An arginine in a loop of the target, a PilZ domain-containing protein from Planctomycetia, drew acidic side chains of the starting nanobody into salt bridges. Every structure and binding outcome described here was computed, not measured.

Target: MLESDYLARFRQLTRSVSWGIELPSSWKNYFQEKGPSPSYPGDGRMHPRIRLRTHGVVFFDNPLPSVPRSSRPMGVYTKDFSRQGCGFLINEQLFPEEEIRLVLPSFWTRLTVVRARRITSHCYEIGATLNQRFDPEERAFQPCAVHGPSSLPSSAASTASV

Starting nanobody: QVQLQESGGGLVQAGDSLRLSCTTSGSLRRNPGRGWFRQAPGEEREFGASILVLDRTYYADSVKGRFTISRDNAKNTVYLQMNSLKAEDTAVYYCAADLMGLSIRPEDYEYWGQGTQVTVSS

Folding the sequences together gives this model.
């Protein structure tokens, strides 16, 4: 997959996902912040984070059995990265052990949720383990599978790919 | 075998500009993190500038506003444009690569060049 094709697919995806992230009013210029970021407990002592503030999209590849999840991807604001971890903001509570796919304009990653903190009624700060980084490829945009016979009462919305 | 080779070092006067180049031979992943680090005699190697994932650039405070990192992926080359050079900029300059592209710490970079000397006289 060409990088230009991947970027075009990513931009199309960002127009089709829900965002709804409400930052605290005291967080001015969120996307312009740069430089080192404080390490999270459990990130490993030798892996400092850098601020990387951009729009991304999360797919819920392996949700927890007891937690209802739409199979639709959601918009996120990234916060920071290290070699072992990623922080981001989302308008939904996530839980430890959820496996997710984070898609960015020029790369994508598989993450495992470690912690979540509510910042506002429409903003949760998520810390995750960065399991693997991938170069641009078609698999980044693959729709999530819906649950089988034990599935949730509601199906995934069919409009996520518009 | 991946090899990094710096070029463009030399002797210049304070206030001059200089452009360093770093060419990669061999195969790296498509968008590695690239950085320039420097070491003055008797000093620890220090971070100068990097270009990481999403083309995000980071600079040490001592060079911010004077140095610019850029890259040309078609040529597998990263550049450091150094303007308004000062005597304090005298050092061996190393280019480096980190396959994860998520760090500015020298300990996280896996590939290193041999270095090029930059000397700034008053």
């Amino acid at each position: 997959m060409l990088e230009s094709d991947y970027l075009a697919r990513f931009r199309q995806l960002t127009r089709s996902v829900s965002w709804g992230i409400e930052l605290p009013s005291s967080w001015k210029n969120y996307f312009q912040e740069k430089g080192p970021s404080p390490s999270y407990p459990g990130d490993g002592r030798m892996h400092p984070r850098i601020r990387l503030r951009t729009h991304g999209v999360v797919f819920f590849d392996n949700p927890l059995p007891s937690v209802p999840r739409s199979s639709r991807p959601m918009g996120v604001y990234t916060k920071d990265f290290s070699r072992q971890g990623c922080g981001f903001l989302i308008n939904e509570q996530l839980f430890p052990e959820e496996e997710i796919r984070l898609v960015l304009p020029s790369f994508w990653t598989r993450l495992t949720v470690v912690r979540a903190r509510r910042i506002t009624s429409h903003c949760y700060e998520i810390g995750a383990t960065l399991n693997q980084r991938f170069d641009p490829e078609e698999r980044a945009f693959q729709p999530c599978a819906v649950h089988g016979p034990s599935s949730l009462p509601s199906s995934a919305a069919s409009t996520a790919s518009v | 075998q991946v090899q990094l080779q710096e070029s463009g070092g030399g002797l210049v006067q304070a206030g001059d500009s200089l452009r360093l180049s770093c060419t990669t031979s061999g195969s790296l992943r498509r968008n590695p993190g690239r950085g320039w680090f420097r070491q003055a005699p008797g000093e620890e190697r220090e971070f100068g500038a990097s270009i990481l994932v999403l083309d995000r650039t980071y600079y040490a405070d001592s060079v911010k506003g004077r140095f610019t990192i850029s890259r040309d992926n078609a040529k597998n080359t990263v550049y450091l444009q150094m303007n308004s050079l000062k005597a304090e900029d005298t050092a061996v300059y190393y280019c480096a690569a980190d396959l994860m592209g998520l760090s500015i710490r020298p300990e996280d970079y896996e590939y290193w060049g041999q270095g090029t000397q930059v000397t700034v006289s008053s």

Residues are numbered sequentially along each chain, without an antibody numbering scheme. That arginine, R83, paired with D98 and E110 of the binder's CDR3. CDR1 lay against the target's E3, R133 and D135, while CDR2 met a largely nonpolar patch including I50, L52 and F107. Each round made substitutions in the binder and was compared with the reference, the best design up to that point.

## Round 1: V53A and L102Y

Together, V53A and L102Y were predicted to be strongly deleterious. V53 in CDR2 had rested on the target's F107, and L102 in CDR3 on its F81 and S82, but the variant could not be placed with confidence. Alanine offers less nonpolar surface and tyrosine adds bulk and a hydroxyl, so either could have disturbed the fit.

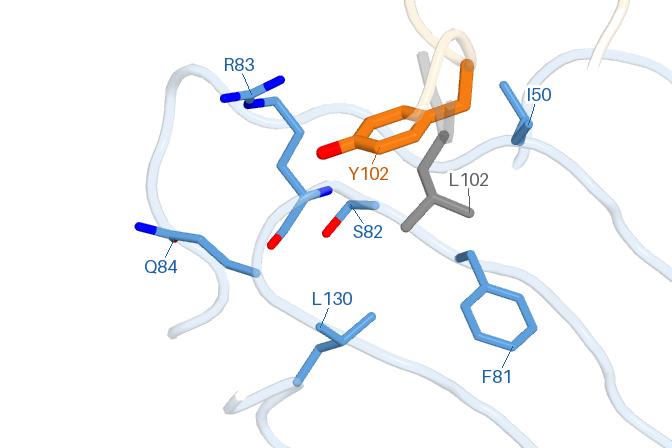
L102Y laid onto the earlier pose near target F81, S82 and L130, with the old side chain gray, the new one orange and target residues blue. These views use one predicted model apiece and draw its polar contacts as dashes; the text goes by what most predictions agree on, which may be fewer bonds.

## Round 2: T57S

T57S was predicted to be neutral, and the starting design remained the reference. Neither threonine nor serine at this CDR2 position made a steady contact with the target, so the lost methyl group apparently had little to contribute.

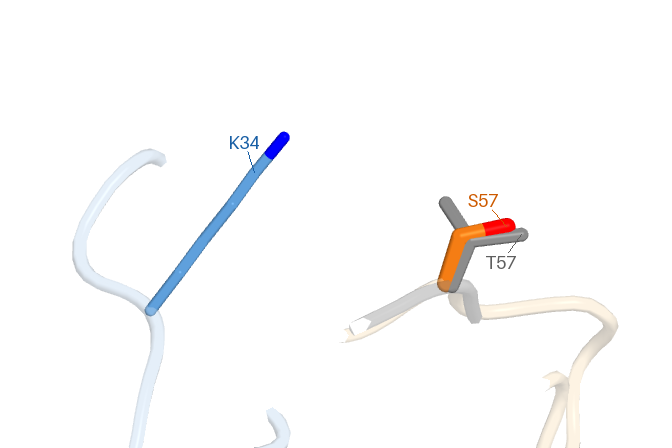
T57S beside target K34.

## Round 3: L99A and L102D

With L99A and L102D in CDR3, predicted affinity fell sharply, and no reliable binding mode emerged. L99 had bonded to the target's R133 through its backbone, which alanine could in principle also do. Aspartate at 102, however, brought a charge to the spot where leucine had covered the target's F81. The cost of stripping water from that carboxylate is a plausible cause, although the two changes were not separated.

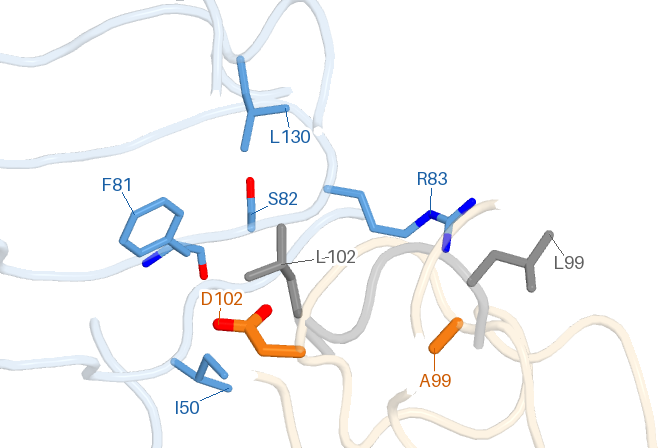
L102D and L99A laid onto the earlier pose near target F81, S82 and R83.

## Round 4: L99E and R105Y

The CDR3 pair L99E and R105Y was predicted to be beneficial, and the variant became the reference. E99 kept the backbone hydrogen bond to the target's R133. Where R105 had only leaned on the target's P48, tyrosine packed against both H47 and P48 and hydrogen-bonded to the P48 backbone. The binder's E107 also gained a hydrogen bond to H47, while its R29 lost a salt bridge with the target's D135.

An aromatic ring suits the compact faces of histidine and proline, and both substitutions made the loop more negative near a site rich in arginine. Either effect may have helped.

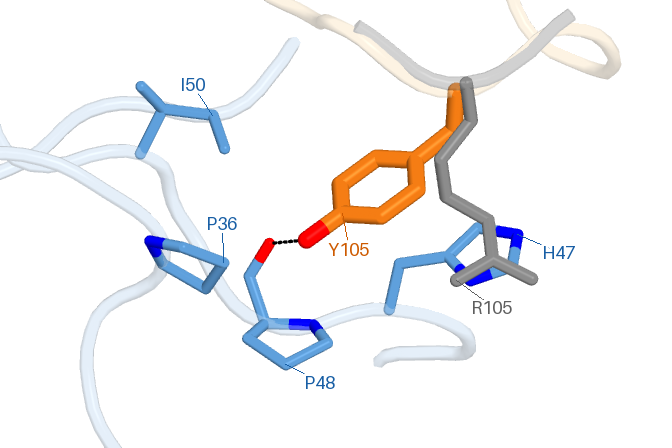
R105Y among target P36, H47, P48 and I50.

## Round 5: R30Q and D108G

R30Q combined with D108G was expected to reduce affinity greatly. In CDR1, R30 had packed on the target's E3 and D135 and hydrogen-bonded to the backbone of M1. Glutamine kept the backbone bonds to R133 and D135 but let go of M1 and E3. In CDR3, glycine preserved the backbone bond to the target's R83 but lost the packing that D108 had supplied.

The binder's Y105 and E107 also lost their hold on H47, and Y105 its bond to P48; the return of the R29 salt bridge did not compensate. Backbone bonds evidently could not stand in for the missing side chains.

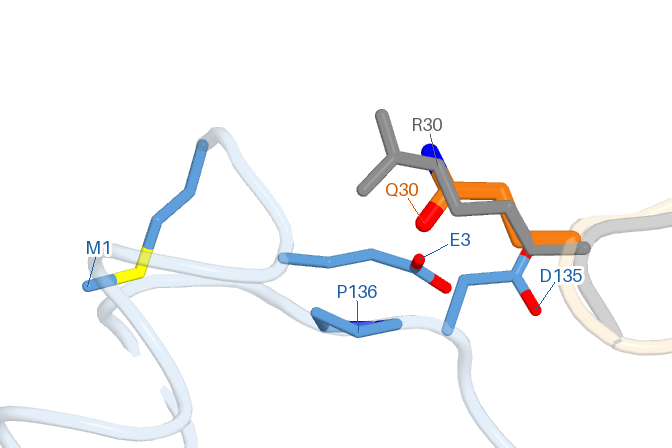
R30Q near target M1, E3, D135 and P136.

## Round 6: R29D and Y58F

Predicted affinity dropped steeply with R29D and Y58F, and the modelled pose became uncertain. R29 had packed on the target's R133 and bonded to its backbone despite their like charges. Aspartate might seem the better partner, but it is much shorter and could be repelled by the nearby D135. Y58, which lay on the target's G35 and I50, gave up the hydroxyl available for its bond to the R51 backbone. Either change could account for the result.

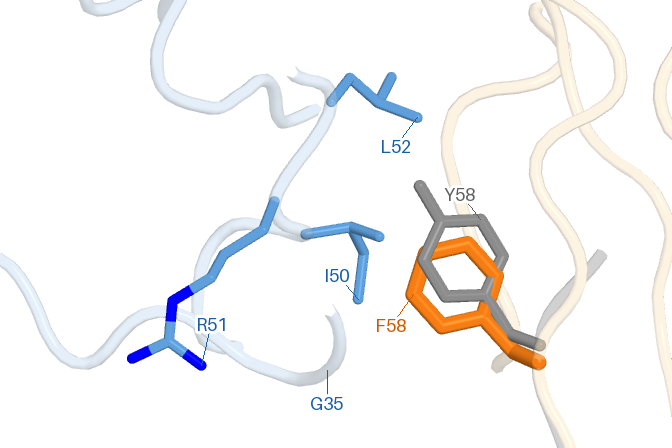
Y58F near target G35, I50, R51 and L52.

## Round 7: G101R

G101R alone was predicted to be highly deleterious. This CDR3 glycine had only grazed the target's R133, yet its replacement left no credible pose. A glycine with little contact can still matter, since it fits tight spaces and allows backbone angles that other residues resist. Arginine may have crowded the loop, besides bringing positive charge toward R133.

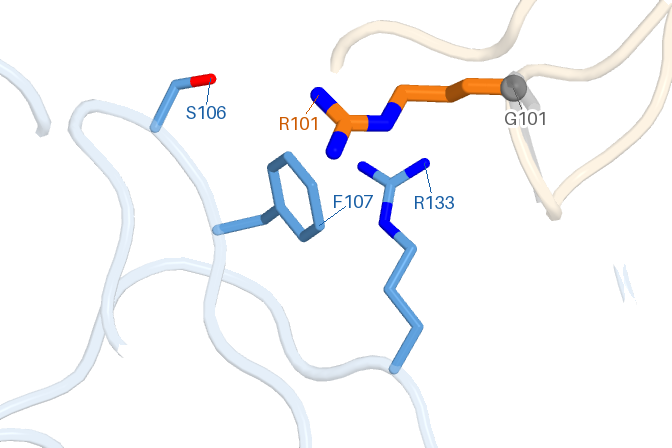
G101R laid onto the earlier pose near target S106, F107 and R133.

## Round 8: L54F and L102F

L54F and L102F together were expected to enhance affinity, and both were carried forward. F54 in CDR2 retained the leucine's contacts with the target's L52, T54, P105 and F107 and added L104. F102 kept the target's F81 and S82 and extended to its L52, F107 and L130. The binder's L52, V53 and R56 also settled against the target's L52.

The two rings thus approached the same hydrophobic patch from different loops. They probably filled it more completely than the leucines had, though their separate shares are unknown.

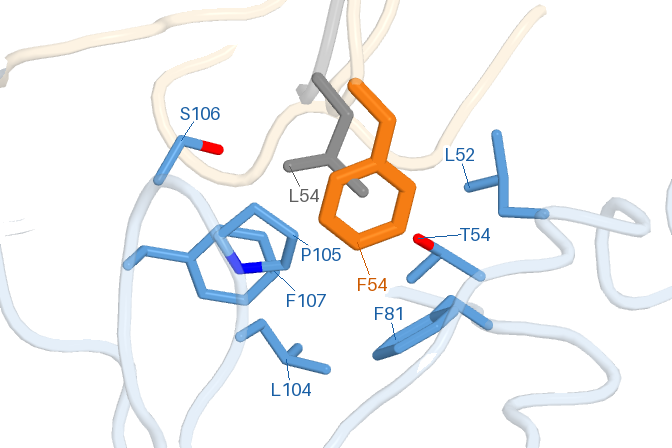
L54F among target L52, T54, F81, L104, P105 and F107.

## Round 9: F54S and G101E

A large fall in predicted affinity followed F54S and G101E, and no convincing complex was obtained. Serine removed the ring that had covered the target's L52, L104, P105 and F107. Glutamate replaced a glycine that only brushed the target's L52 and R133. Failure with either charge at 101 would fit a need for glycine itself, but here the loss of F54 could have sufficed.

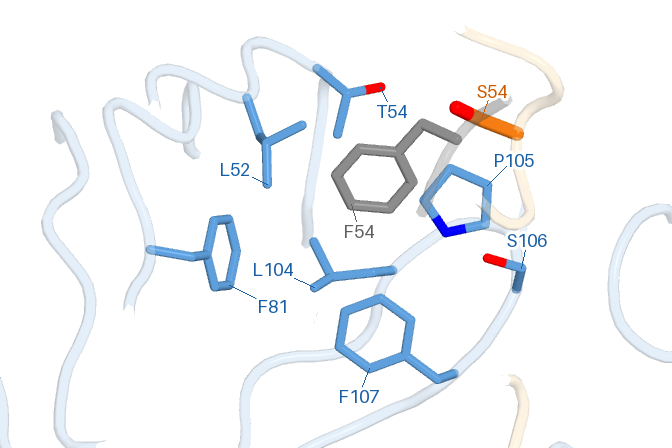
F54S laid onto the earlier pose near target L52, L104, P105 and F107.

## Round 10: R56N

Predicted affinity rose with R56N, which gave a new reference. In CDR2, R56 had packed on the target's L52 and bonded to the backbone of R53. Asparagine gave up that bond, kept L52 and added packing on K34. Elsewhere, the binder's N31 gained contact with the target's S106, while M100 lost contact with L130.

These exchanges do not clearly explain the gain. A short, neutral side chain may simply have been more comfortable than arginine near the target's basic K34, R51 and R53.

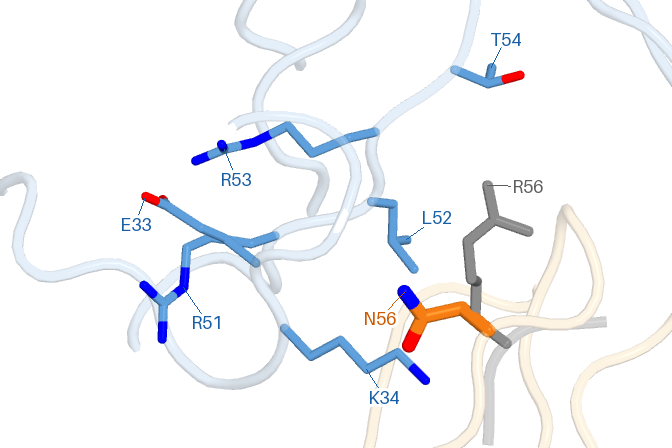
R56N near target K34, R51, L52 and R53.

## Round 11: R29Y and M100I

The combination of R29Y and M100I was predicted to be severely deleterious. Tyrosine merely packed on the target's D135, whereas R29 had formed a salt bridge there and had also engaged R133. I100 still touched the target's R83 and R133 but lost methionine's backbone bond to R133, perhaps because branching close to the main chain constrained the loop.

The binder's N31 lost its backbone bond to R133 too, while R30 slipped from D135 and F54 from the target's F81. The network around R133 appeared to loosen as a unit.

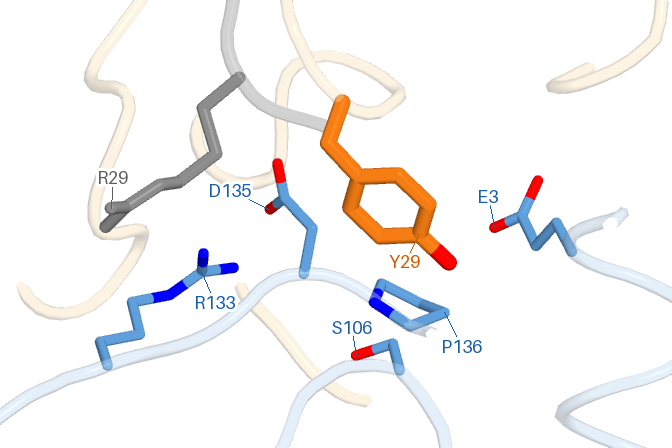
R29Y near target E3, R133 and D135.

## Round 12: T57W

T57W left predicted affinity essentially unchanged and was not retained. In the current reference, T57 bonded to the target's K34 through both backbone and side chain, and tryptophan kept only the backbone bond. With serine also tolerated earlier, the side chain here seemed to matter little.

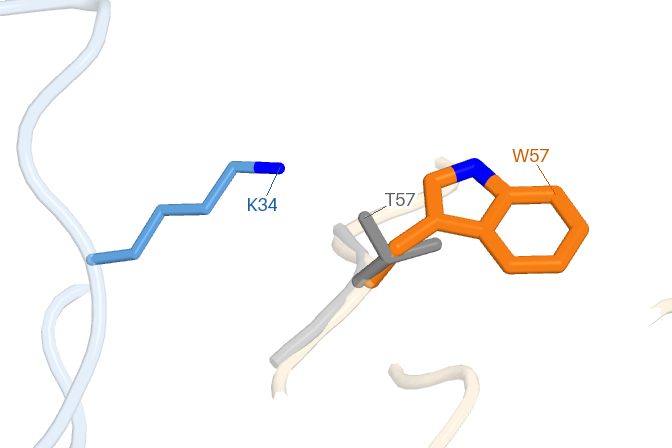
T57W beside target K34.

## Round 13: F102Y and E107K

F102Y with E107K was expected to reduce affinity. Y102 kept most of the phenylalanine's contacts but exchanged the target's L52 for R83, suggesting that the hydroxyl shifted the ring toward more polar surroundings. K107 packed on the target's H47 without the hydrogen bond that glutamate had made. In CDR1, R29 and R30 lost hydrogen bonds to the target's R133, and R30 its packing on D135. The decline could not be assigned to one substitution.

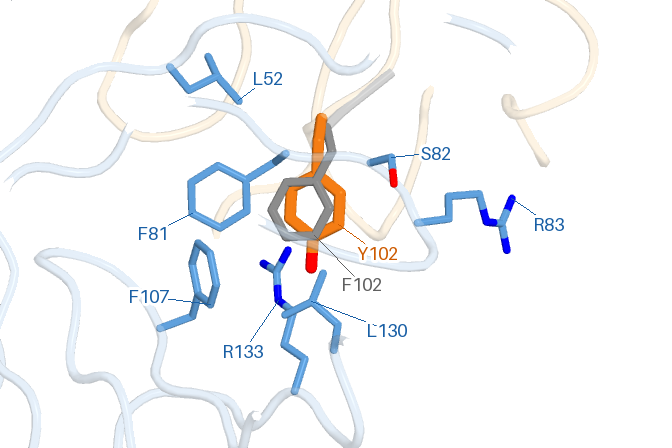
F102Y among target L52, F81, R83, F107 and L130.

## Round 14: D98R

On its own, D98R caused a large drop in predicted affinity and left the binder without a dependable pose. D98 had formed a salt bridge with the target's R83. Reversing the charge probably replaced attraction with repulsion, while forcing a longer side chain into the same space.

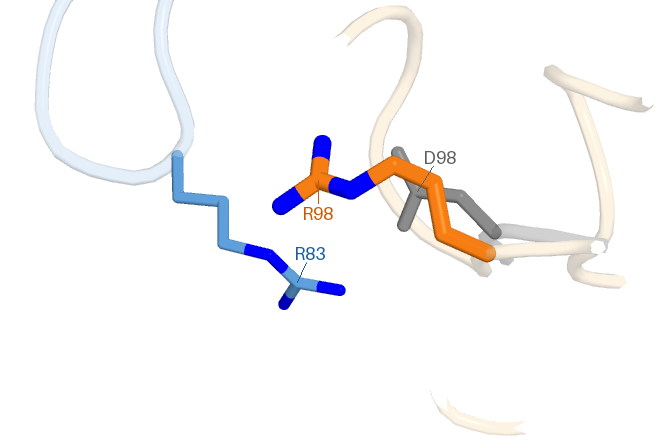
D98R laid onto the earlier pose beside target R83.

## Round 15: R30Q and F102G

R30Q paired with F102G was predicted to be strongly deleterious, with no well-defined complex. By now R30 formed a salt bridge with the target's E3, bonded to the M1 backbone and packed on D135 and P136. Glutamine removed that charge, and glycine removed the ring lying on the target's L52, F81, F107 and L130. R30Q had retained a pose in round 5, so the missing ring may have contributed to the collapse.

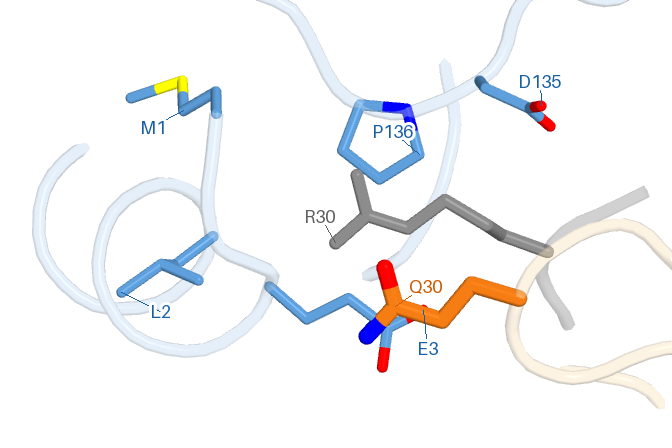
R30Q laid onto the earlier pose near target M1, E3, D135 and P136.

## Round 16: R30K and G101T

R30K and G101T were expected to reduce affinity substantially, and the variant could not be confidently positioned. Lysine preserved the charge suited to the target's E3, but lacks arginine's flat, multiply hydrogen-bonding tip. Threonine put a branched side chain where glycine had skimmed the target's L52 and R133. The result again fitted a need for glycine, without showing whether lysine alone would be tolerated.

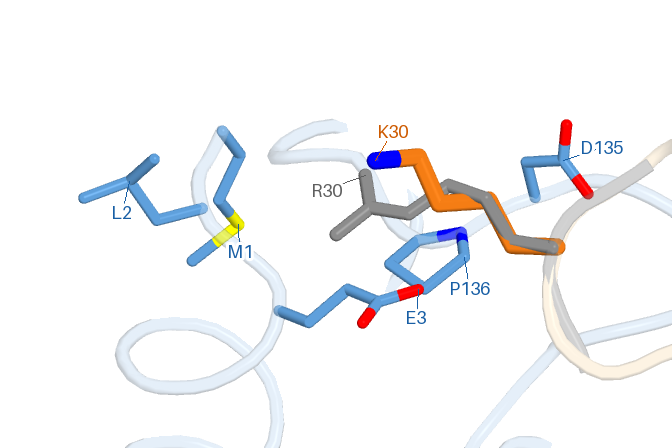
R30K laid onto the earlier pose near target M1, E3, D135 and P136.

## The resulting design

The best design was the reference established in round 10, carrying L54F, R56N, L99E, L102F and R105Y. Its interface was modelled with confidence, and its predicted affinity was far above that of the starting nanobody.

Final nanobody: QVQLQESGGGLVQAGDSLRLSCTTSGSLRRNPGRGWFRQAPGEEREFGASILVFDNTYYADSVKGRFTISRDNAKNTVYLQMNSLKAEDTAVYYCAADEMGFSIYPEDYEYWGQGTQVTVSS

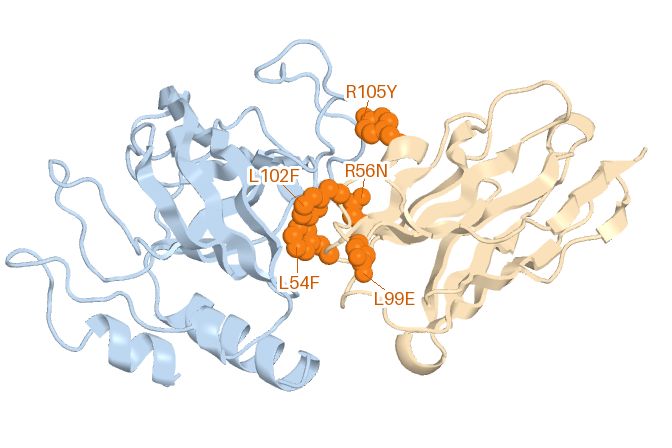
The whole final complex, with the target pale blue, the binder pale orange and side chains that differ from the start as orange spheres.

For this target, the predictions favored phenylalanines at binder positions 54 and 102, covering the target's hydrophobic patch of L52, F81, L104, F107 and L130. They favored an acid at 98 facing the target's R83, accompanied by D108 and E110, and arginines at 29 and 30 along the target's E3, R133 and D135. Backbone bonds from CDR1 and CDR3 held R133. Tyrosine at 105, introduced with glutamate at 99, joined E107 against the target's H47, and neutral asparagine was preferred to arginine at 56. Position 57 was permissive.

The predictions argued most directly against reversing the charge at 98 or replacing G101. On the less certain evidence of paired substitutions, they also disfavored small or polar residues at 54 and 102 and replacement of either CDR1 arginine.